# Nanobody design against a Paenibacillus BIG2 domain-containing protein

A site built mostly from β-strands poses a mixed chemical problem: nonpolar side chains lie beside charges and backbone groups that are costly to strip of water. The BIG2 domain-containing protein from Paenibacillus presents such a site to a nanobody. All structures and binding effects here are computed, and none is measured experimentally.

Target sequence: MRNHGKKKITVGVEDTRTLRIPLKPGLSVLKCISGNAEVLECTHDRTTVSITGLRPGVTTVCVIIGANGRPAMQLVYAVRVVEQDEE

Starting nanobody: QVQLQESGGGLVQAGGSLRLSCAGSGRTSGIGAVAWFRQAPGKEREFVSSIFLFVNYTVYRDSVKGRFTIARDNAANAVYLQMNSLKPEDTAVYYCAAAEDNGEYGYWGQGTQVTVSS

Computed backbone of the complex, before any changes:
């Protein structure tokens, strides 16, 4: 998988990582989409995306950014979900 | 280094259908999204529909939901817009546009005219 220009993230199973999304003035996060809902899920508010690991694997999170419900751009994160064995 | 070419426009009566195609050439491997925009004379360009390729997710402007369908044709390295139940207010030049993974829509076709007569 080529990740040129993609941001890379690692998240543990059952952990949640919250990202502040770089936004130009007047824009907000409209939606986040998991590339594989068995591996991870995501939620968002206007300026952040929260990623929760579900099972080990690699997939993407697509963050759609825009104004007034109109998409203007996207950000793609490559996300690796890993086992946790320290508690 | 991405070139986009629209096709499939034309004149059709209200209630009719057209299928627009957006064929990509050049270095298309970095393209993460394709969208259709349209512009009627004297109006601002407006968003119609988009497809986000990594997650296979589609978005439609409200006025075309249920009538238009955007889809990927991997065999032709193309995206199409199926337009059904066309109305005179759908008359416009339709542009396809493409965006790289972490970018705005930076690649544009030259447009194809759609004219819907009553």
């Amino acid at each position: 998988m080529r990740n040129h220009g993609k941001k890379k993230i690692t998240v543990g199973v059952e952990d949640t990582r919250t990202l502040r999304i770089p936004l130009k003035p007047g824009l907000s996060v409209l939606k986040c989409i998991s590339g594989n809902a068995e591996v991870l899920e995501c939620t968002h508010d206007r300026t952040t995306v929260s990623i929760t690991g579900l099972r080990p694997g690699v997939t993407t999170v697509c963050v759609i950014i825009g104004a007034n419900g109109r998409p203007a751009m996207q950000l793609v994160y490559a996300v690796r979900v890993v086992e946790q064995d320290e508690e | 280094q991405v070139q986009l070419q629209e096709s499939g426009g034309g004149l059709v009566q209200a209630g009719g259908s057209l299928r627009l195609s957006c064929a990509g050439s050049g270095r298309t491997s970095g393209i993460g999204a394709v969208a259709w925009f349209r512009q009627a004379p004297g109006k601002e360009r407006e968003f119609v529909s988009s497809i986000f390729l990594f997650v296979n997710y589609t978005v439609y402007r409200d006025s075309v939901k249920g009538r238009f369908t955007i889809a990927r044709d991997n065999a032709a390295n193309a995206v199409y817009l199926q337009m059904n139940s066309l109305k005179p207010e759908d008359t416009a030049v339709y542009y396809c546009a493409a965006a790289e993974d972490n970018g705005e829509y930076g690649y544009w076709g030259q447009g194809t005219q759609v004219t819907v007569s009553s």

At the start, the binder's CDR2 loop covers target Ile33, Cys62 and Ile64, while CDR3 lies along the target strand from Met73 to Val76. Each design mutates the incumbent, the best binder so far, and is compared with it. Mutated residues always belong to the binder.

1. Tyr57 goes to Ile and Asn102 to His. The tyrosine rests on target Lys31, Ile33 and Ile64; the asparagine hydrogen-bonds to the backbone of target Gly5 and Val76. The calculation disfavors the pair and finds no reliable binding geometry. Either lost ring packing or disrupted hydrogen bonding could be responsible.

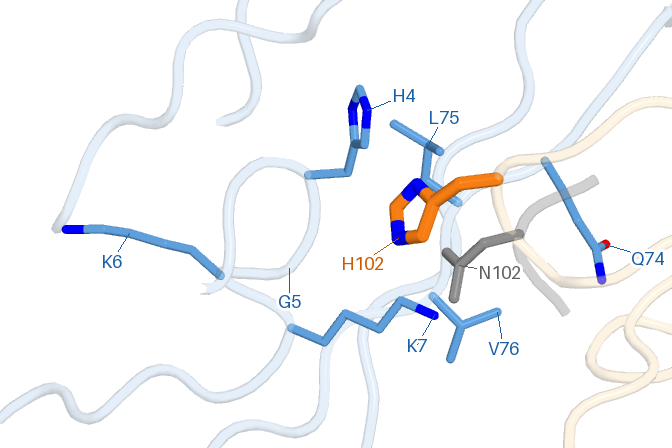
Asn102 to His near target Gly5, Leu75 and Val76, with the old side chain gray, the new one orange and target residues blue. Here and below, any dashes link polar atoms that lie close in one sampled model; the discussion ignores those that don't recur across predictions.

2. Ala33 goes to Gly and Gly103 to Leu. Both original residues graze target Gln74, and Gly103 also grazes target Met73. The predicted effect is positive, and this design becomes the incumbent. Leu103 adds a light touch on target Ala72, but several contacts disappear, including binder Asp101's salt bridge to target Lys6. The contacts do not explain the gain.

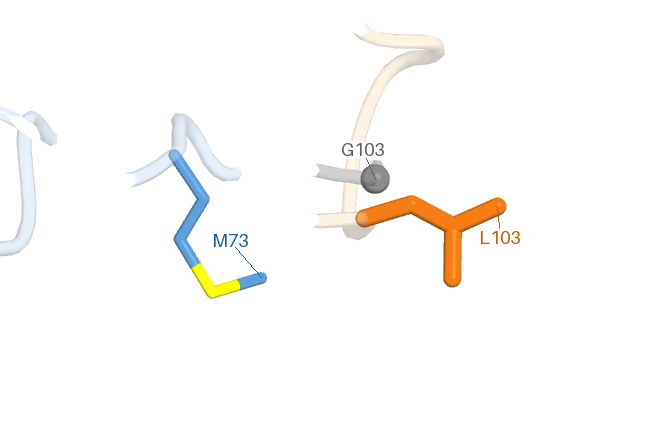
Gly103 to Leu beside target Met73.

3. In CDR1, Ile31 goes to Val and Gly32 to Thr. The isoleucine has no steady contact, while the glycine backbone hydrogen-bonds to target Gln74. The mutations are predicted to destabilize the complex greatly, and the binder cannot be placed reliably. Position 32 may need glycine's small size or backbone freedom.

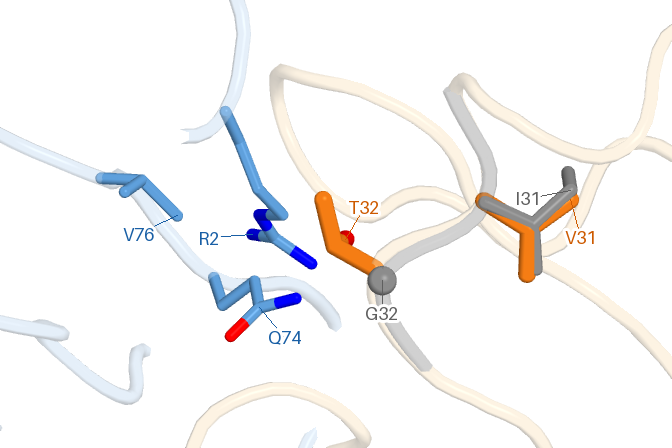
Gly32 to Thr and Ile31 to Val, overlaid on the incumbent's pose near target Gln74 and Val76.

4. Val55 goes to Thr and Tyr105 to Phe. The valine lies against target Ile33 and Cys62, the tyrosine against target Ala72. The calculation favors this design, and both mutations carry forward. The new side chains keep similar shapes and the same partners, while binder Gly32 loses its hydrogen bond, so the source of the benefit is unclear.

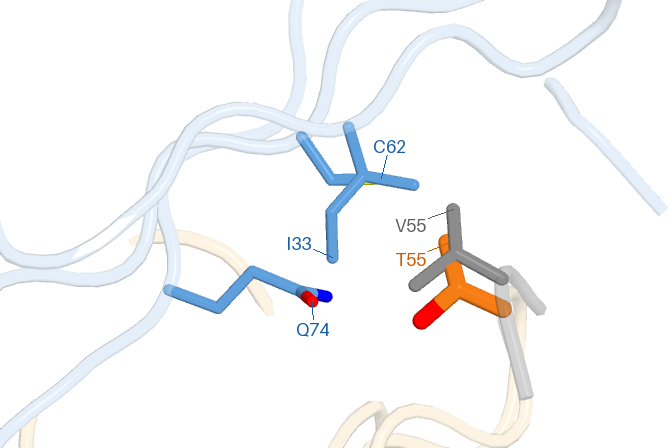
Val55 to Thr beside target Ile33 and Cys62.

5. Asp101 goes to Tyr and Asn102 to Met. The aspartate now hydrogen-bonds to target Gln74 and touches target Val76; the asparagine bonds to the backbone of both. The predicted effect is strongly negative, with no dependable pose. Methionine cannot replace the amide's hydrogen bonding, and tyrosine may crowd the strand.

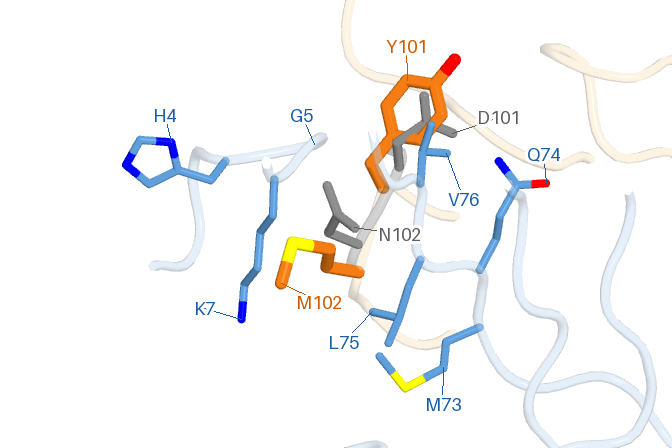
Asp101 to Tyr and Asn102 to Met near target Gln74, Leu75 and Val76.

6. Ser29 goes to Arg and Gly32 to Asn. The serine lacks a steady partner, and the glycine only brushes target Gln74. This design is strongly disfavored by the calculation, and its placement is uncertain. As in design 3, a side chain at position 32 may distort the loop, though neither design isolates it.

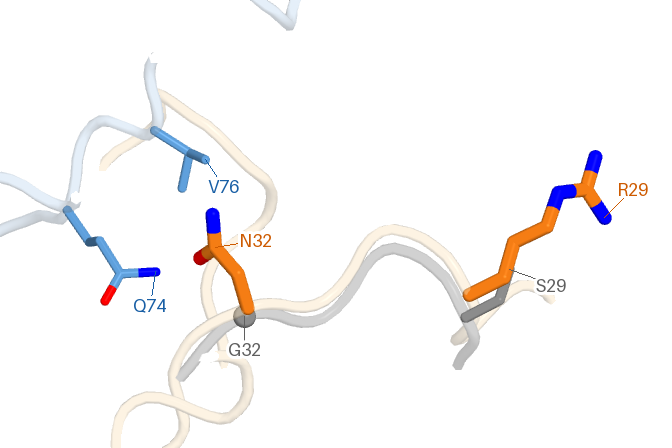
Ser29 to Arg and Gly32 to Asn with target Gln74 and Val76.

7. Leu103 goes to Ser and Glu104 to Phe. The leucine skims target Ala72 through Gln74; the glutamate forms a salt bridge with target Lys24 and touches target Met73. The pair is predicted to be deleterious. Ser103 keeps the light contacts, and Phe104 meets target Lys24, Leu27, Ala72 and Met73. Broader packing probably fails to repay the lost charge pair.

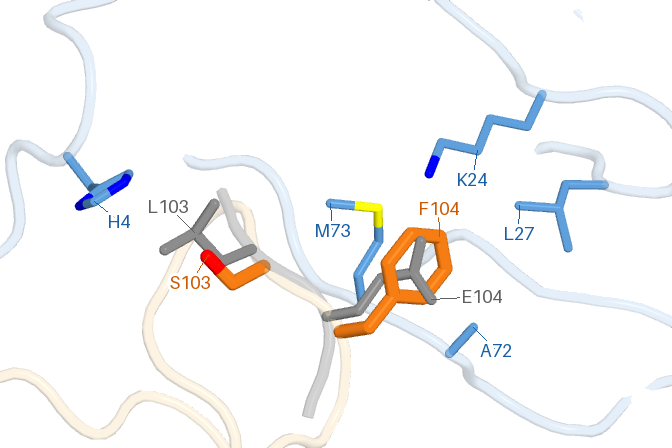
Leu103 to Ser and Glu104 to Phe near target Lys24, Leu27 and Met73.

8. Asp101 goes to Asn and Asn102 to Gln, altering residues that both engage target Gln74 and Val76. A large destabilization is predicted, and no trustworthy pose emerges. Glutamine keeps the amide but adds a methylene, which may push it out of register with the target backbone. The effect of removing the neighboring charge cannot be separated.

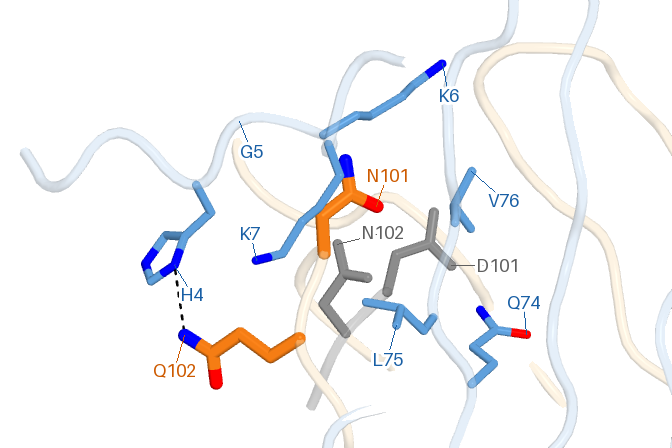
Asp101 to Asn and Asn102 to Gln near target Gly5, Gln74 and Val76.

9. Phe52 goes to Met and Val59 to Leu. Both original residues contact target Pro71, and the ring also meets target Ile64 and Gln74. The calculation strongly disfavors the change and leaves the geometry unresolved. Both replacements are nonpolar, suggesting that this patch requires a particular shape as well.

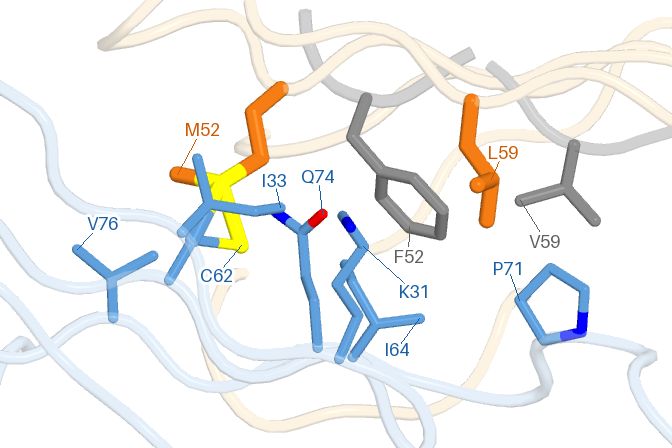
Phe52 to Met and Val59 to Leu near target Ile64, Pro71 and Gln74.

10. Tyr57 goes to Ile and Leu103 to His. The tyrosine covers target Lys31, Ile33 and Ile64, while the leucine lies loosely by target Met73. The pair is predicted to be highly deleterious, without a reliable pose. Ile57 also appears in design 1, hinting that a branched side chain cannot replace the broad ring.

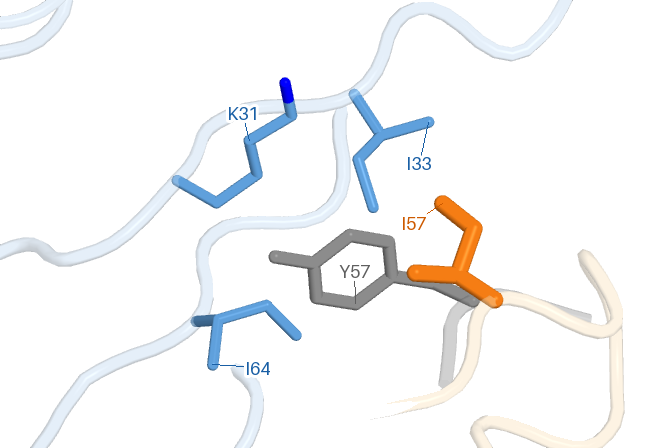
Tyr57 to Ile, overlaid on the incumbent's pose beside target Lys31, Ile33 and Ile64.

11. Asn56 goes to Gly and Asn102 to Gly. The first has no lasting contact; the second touches target Leu75 and bonds to the backbone on either side. The predicted effect is negative. Gly102 retains the backbone bond to target Gln74 but loses the other contacts, and binder Asp101 no longer packs against target Val76. The missing Asn102 side chain is the likelier cause.

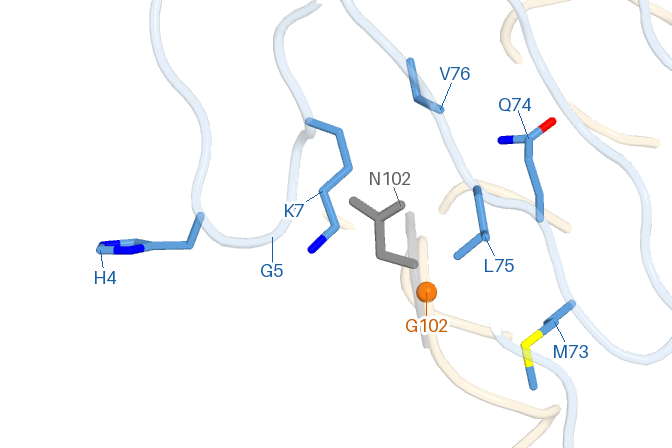
Asn102 to Gly beside target Gln74, Leu75 and Val76.

12. Gly32 goes to Thr and Leu103 to Phe, replacing residues that lightly touch target Gln74. The calculation heavily disfavors this design and gives no dependable placement. Designs 3 and 6 point toward the lost glycine, although the added ring may contribute.

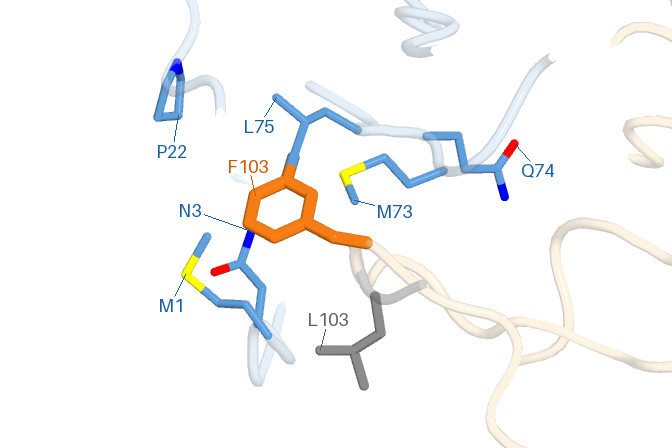
Leu103 to Phe near target Pro22, Met73 and Leu75.

13. Ser50 goes to Ile and Tyr57 to Trp. The serine grazes target Pro71, and the tyrosine spans target Lys31, Ile33 and Ile64. The predicted effect is strongly negative, and new contacts cannot be assigned. Two larger side chains may overfill the CDR2 interface.

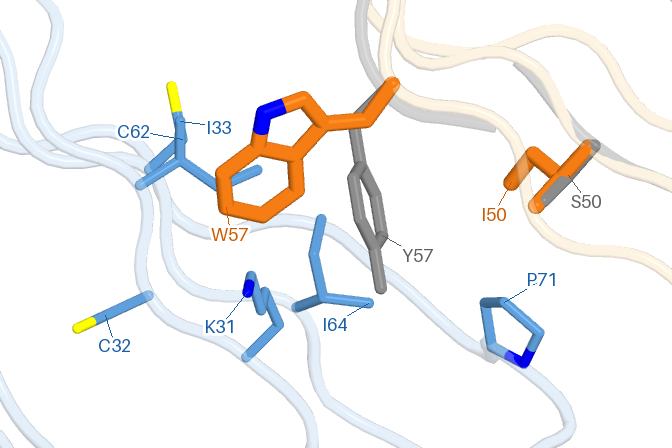
Ser50 to Ile and Tyr57 to Trp, overlaid on the incumbent's pose near target Ile33, Ile64 and Pro71.

14. Asn102 goes to Leu and Leu103 to Asp. The asparagine hydrogen-bonds to the target strand that Leu103 merely skims. The mutations are predicted to destabilize the complex severely, leaving no credible pose. Leucine approximates asparagine's size, so lost polarity at 102 is a plausible cause, as is the new charge next door.

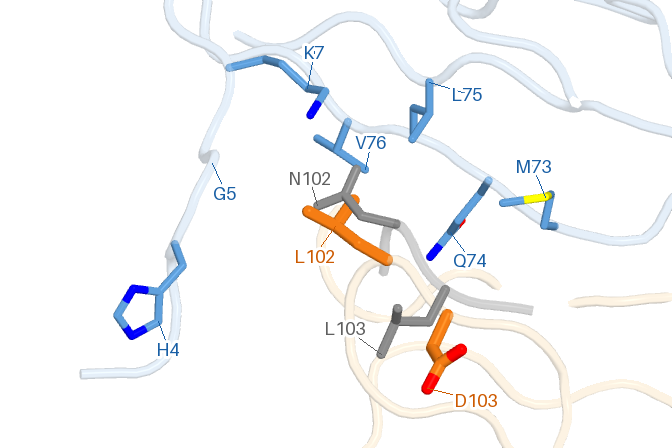
Asn102 to Leu and Leu103 to Asp along target Met73 through Val76.

15. Phe54 goes to Leu and Asp101 to Ile. The ring sits on target Thr60 and Cys62; the aspartate bonds to target Gln74 and touches target Val76. The pair is predicted to stabilize the complex, giving a new incumbent. Leu54 keeps target Cys62, both new side chains meet target Val76, and binder Asn102 regains its bond to target Gly5. Nonpolar burial around the valine may outweigh the aspartate's lost hydrogen bond.

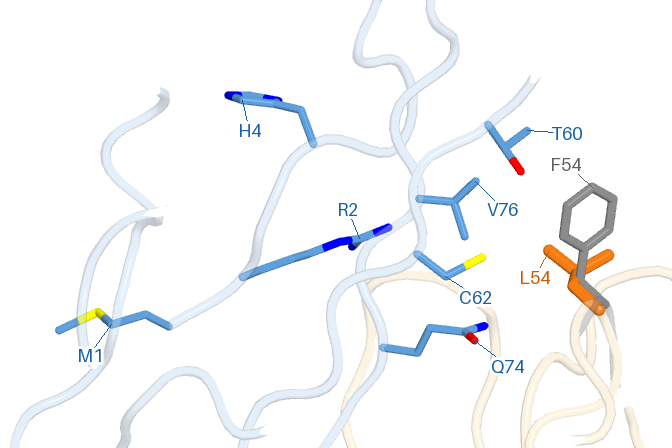
Phe54 to Leu near target Thr60, Cys62 and Val76.

16. Asn102 goes to Leu and Leu103 to Asp, now in the new incumbent. Here Asn102 bonds to target Gly5, Gln74 and Val76, and Leu103 still skims the strand. The calculation strongly disfavors the pair. Leu102 touches target His4 and Leu75 and keeps the backbone bond to target Gln74, but loses the other hydrogen bonds, which probably explains much of the penalty. Asp103 makes only light contact, and binder Glu104 loses its packing against target Met73.

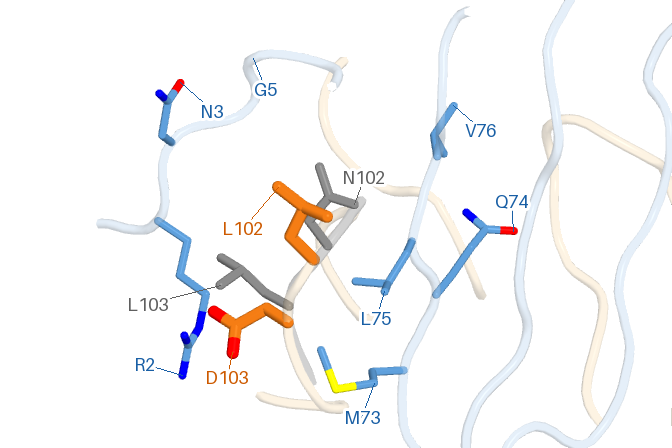
Asn102 to Leu and Leu103 to Asp near target Gly5, Met73 and Val76.

17. Leu103 goes to Arg and Phe105 to Met. The leucine brushes target Ala72 through Gln74, and the ring rests on target Ala72. The change is predicted to be strongly deleterious. Arg103 keeps the light contacts without gaining a salt bridge, while Met105 scarcely reaches the alanine. Weaker packing and an unpaired charge may both contribute.

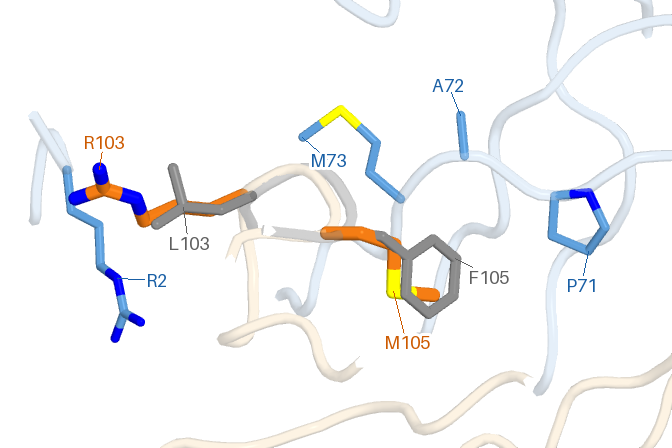
Leu103 to Arg and Phe105 to Met near target Ala72 and Met73.

Design 15 is the best overall, with a confidently modelled interface and a large predicted advantage over the start. It carries Ala33 to Gly, Phe54 to Leu, Val55 to Thr, Asp101 to Ile, Gly103 to Leu and Tyr105 to Phe. These arrive in pairs, so none earns individual credit.

Final nanobody: QVQLQESGGGLVQAGGSLRLSCAGSGRTSGIGGVAWFRQAPGKEREFVSSIFLLTNYTVYRDSVKGRFTIARDNAANAVYLQMNSLKPEDTAVYYCAAAEINLEFGYWGQGTQVTVSS

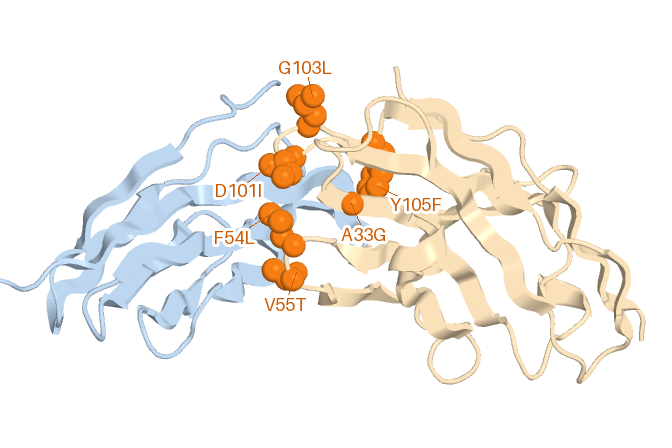
The final complex, with the target pale blue, the binder pale orange and side chains that differ from the start as orange spheres.

For this target, the predictions favor closely fitted packing beside precise polar contacts. Binder Phe52 and Tyr57 supply aromatic rings around target Ile64, while binder Phe47 and Val59 cover target Pro71. Compact Thr55 suits target Ile33 and Cys62, aliphatic Leu54 and Ile101 suit target Val76, and Phe105 covers target Ala72. The polar anchors are binder Asn102, a short amide that reaches the target backbone, and binder Glu104, paired with target Lys24. With the caution that paired mutations require, the predictions favor keeping those anchors and binder Gly32, and avoiding added bulk at binder positions 50 and 57 or a charge at 103.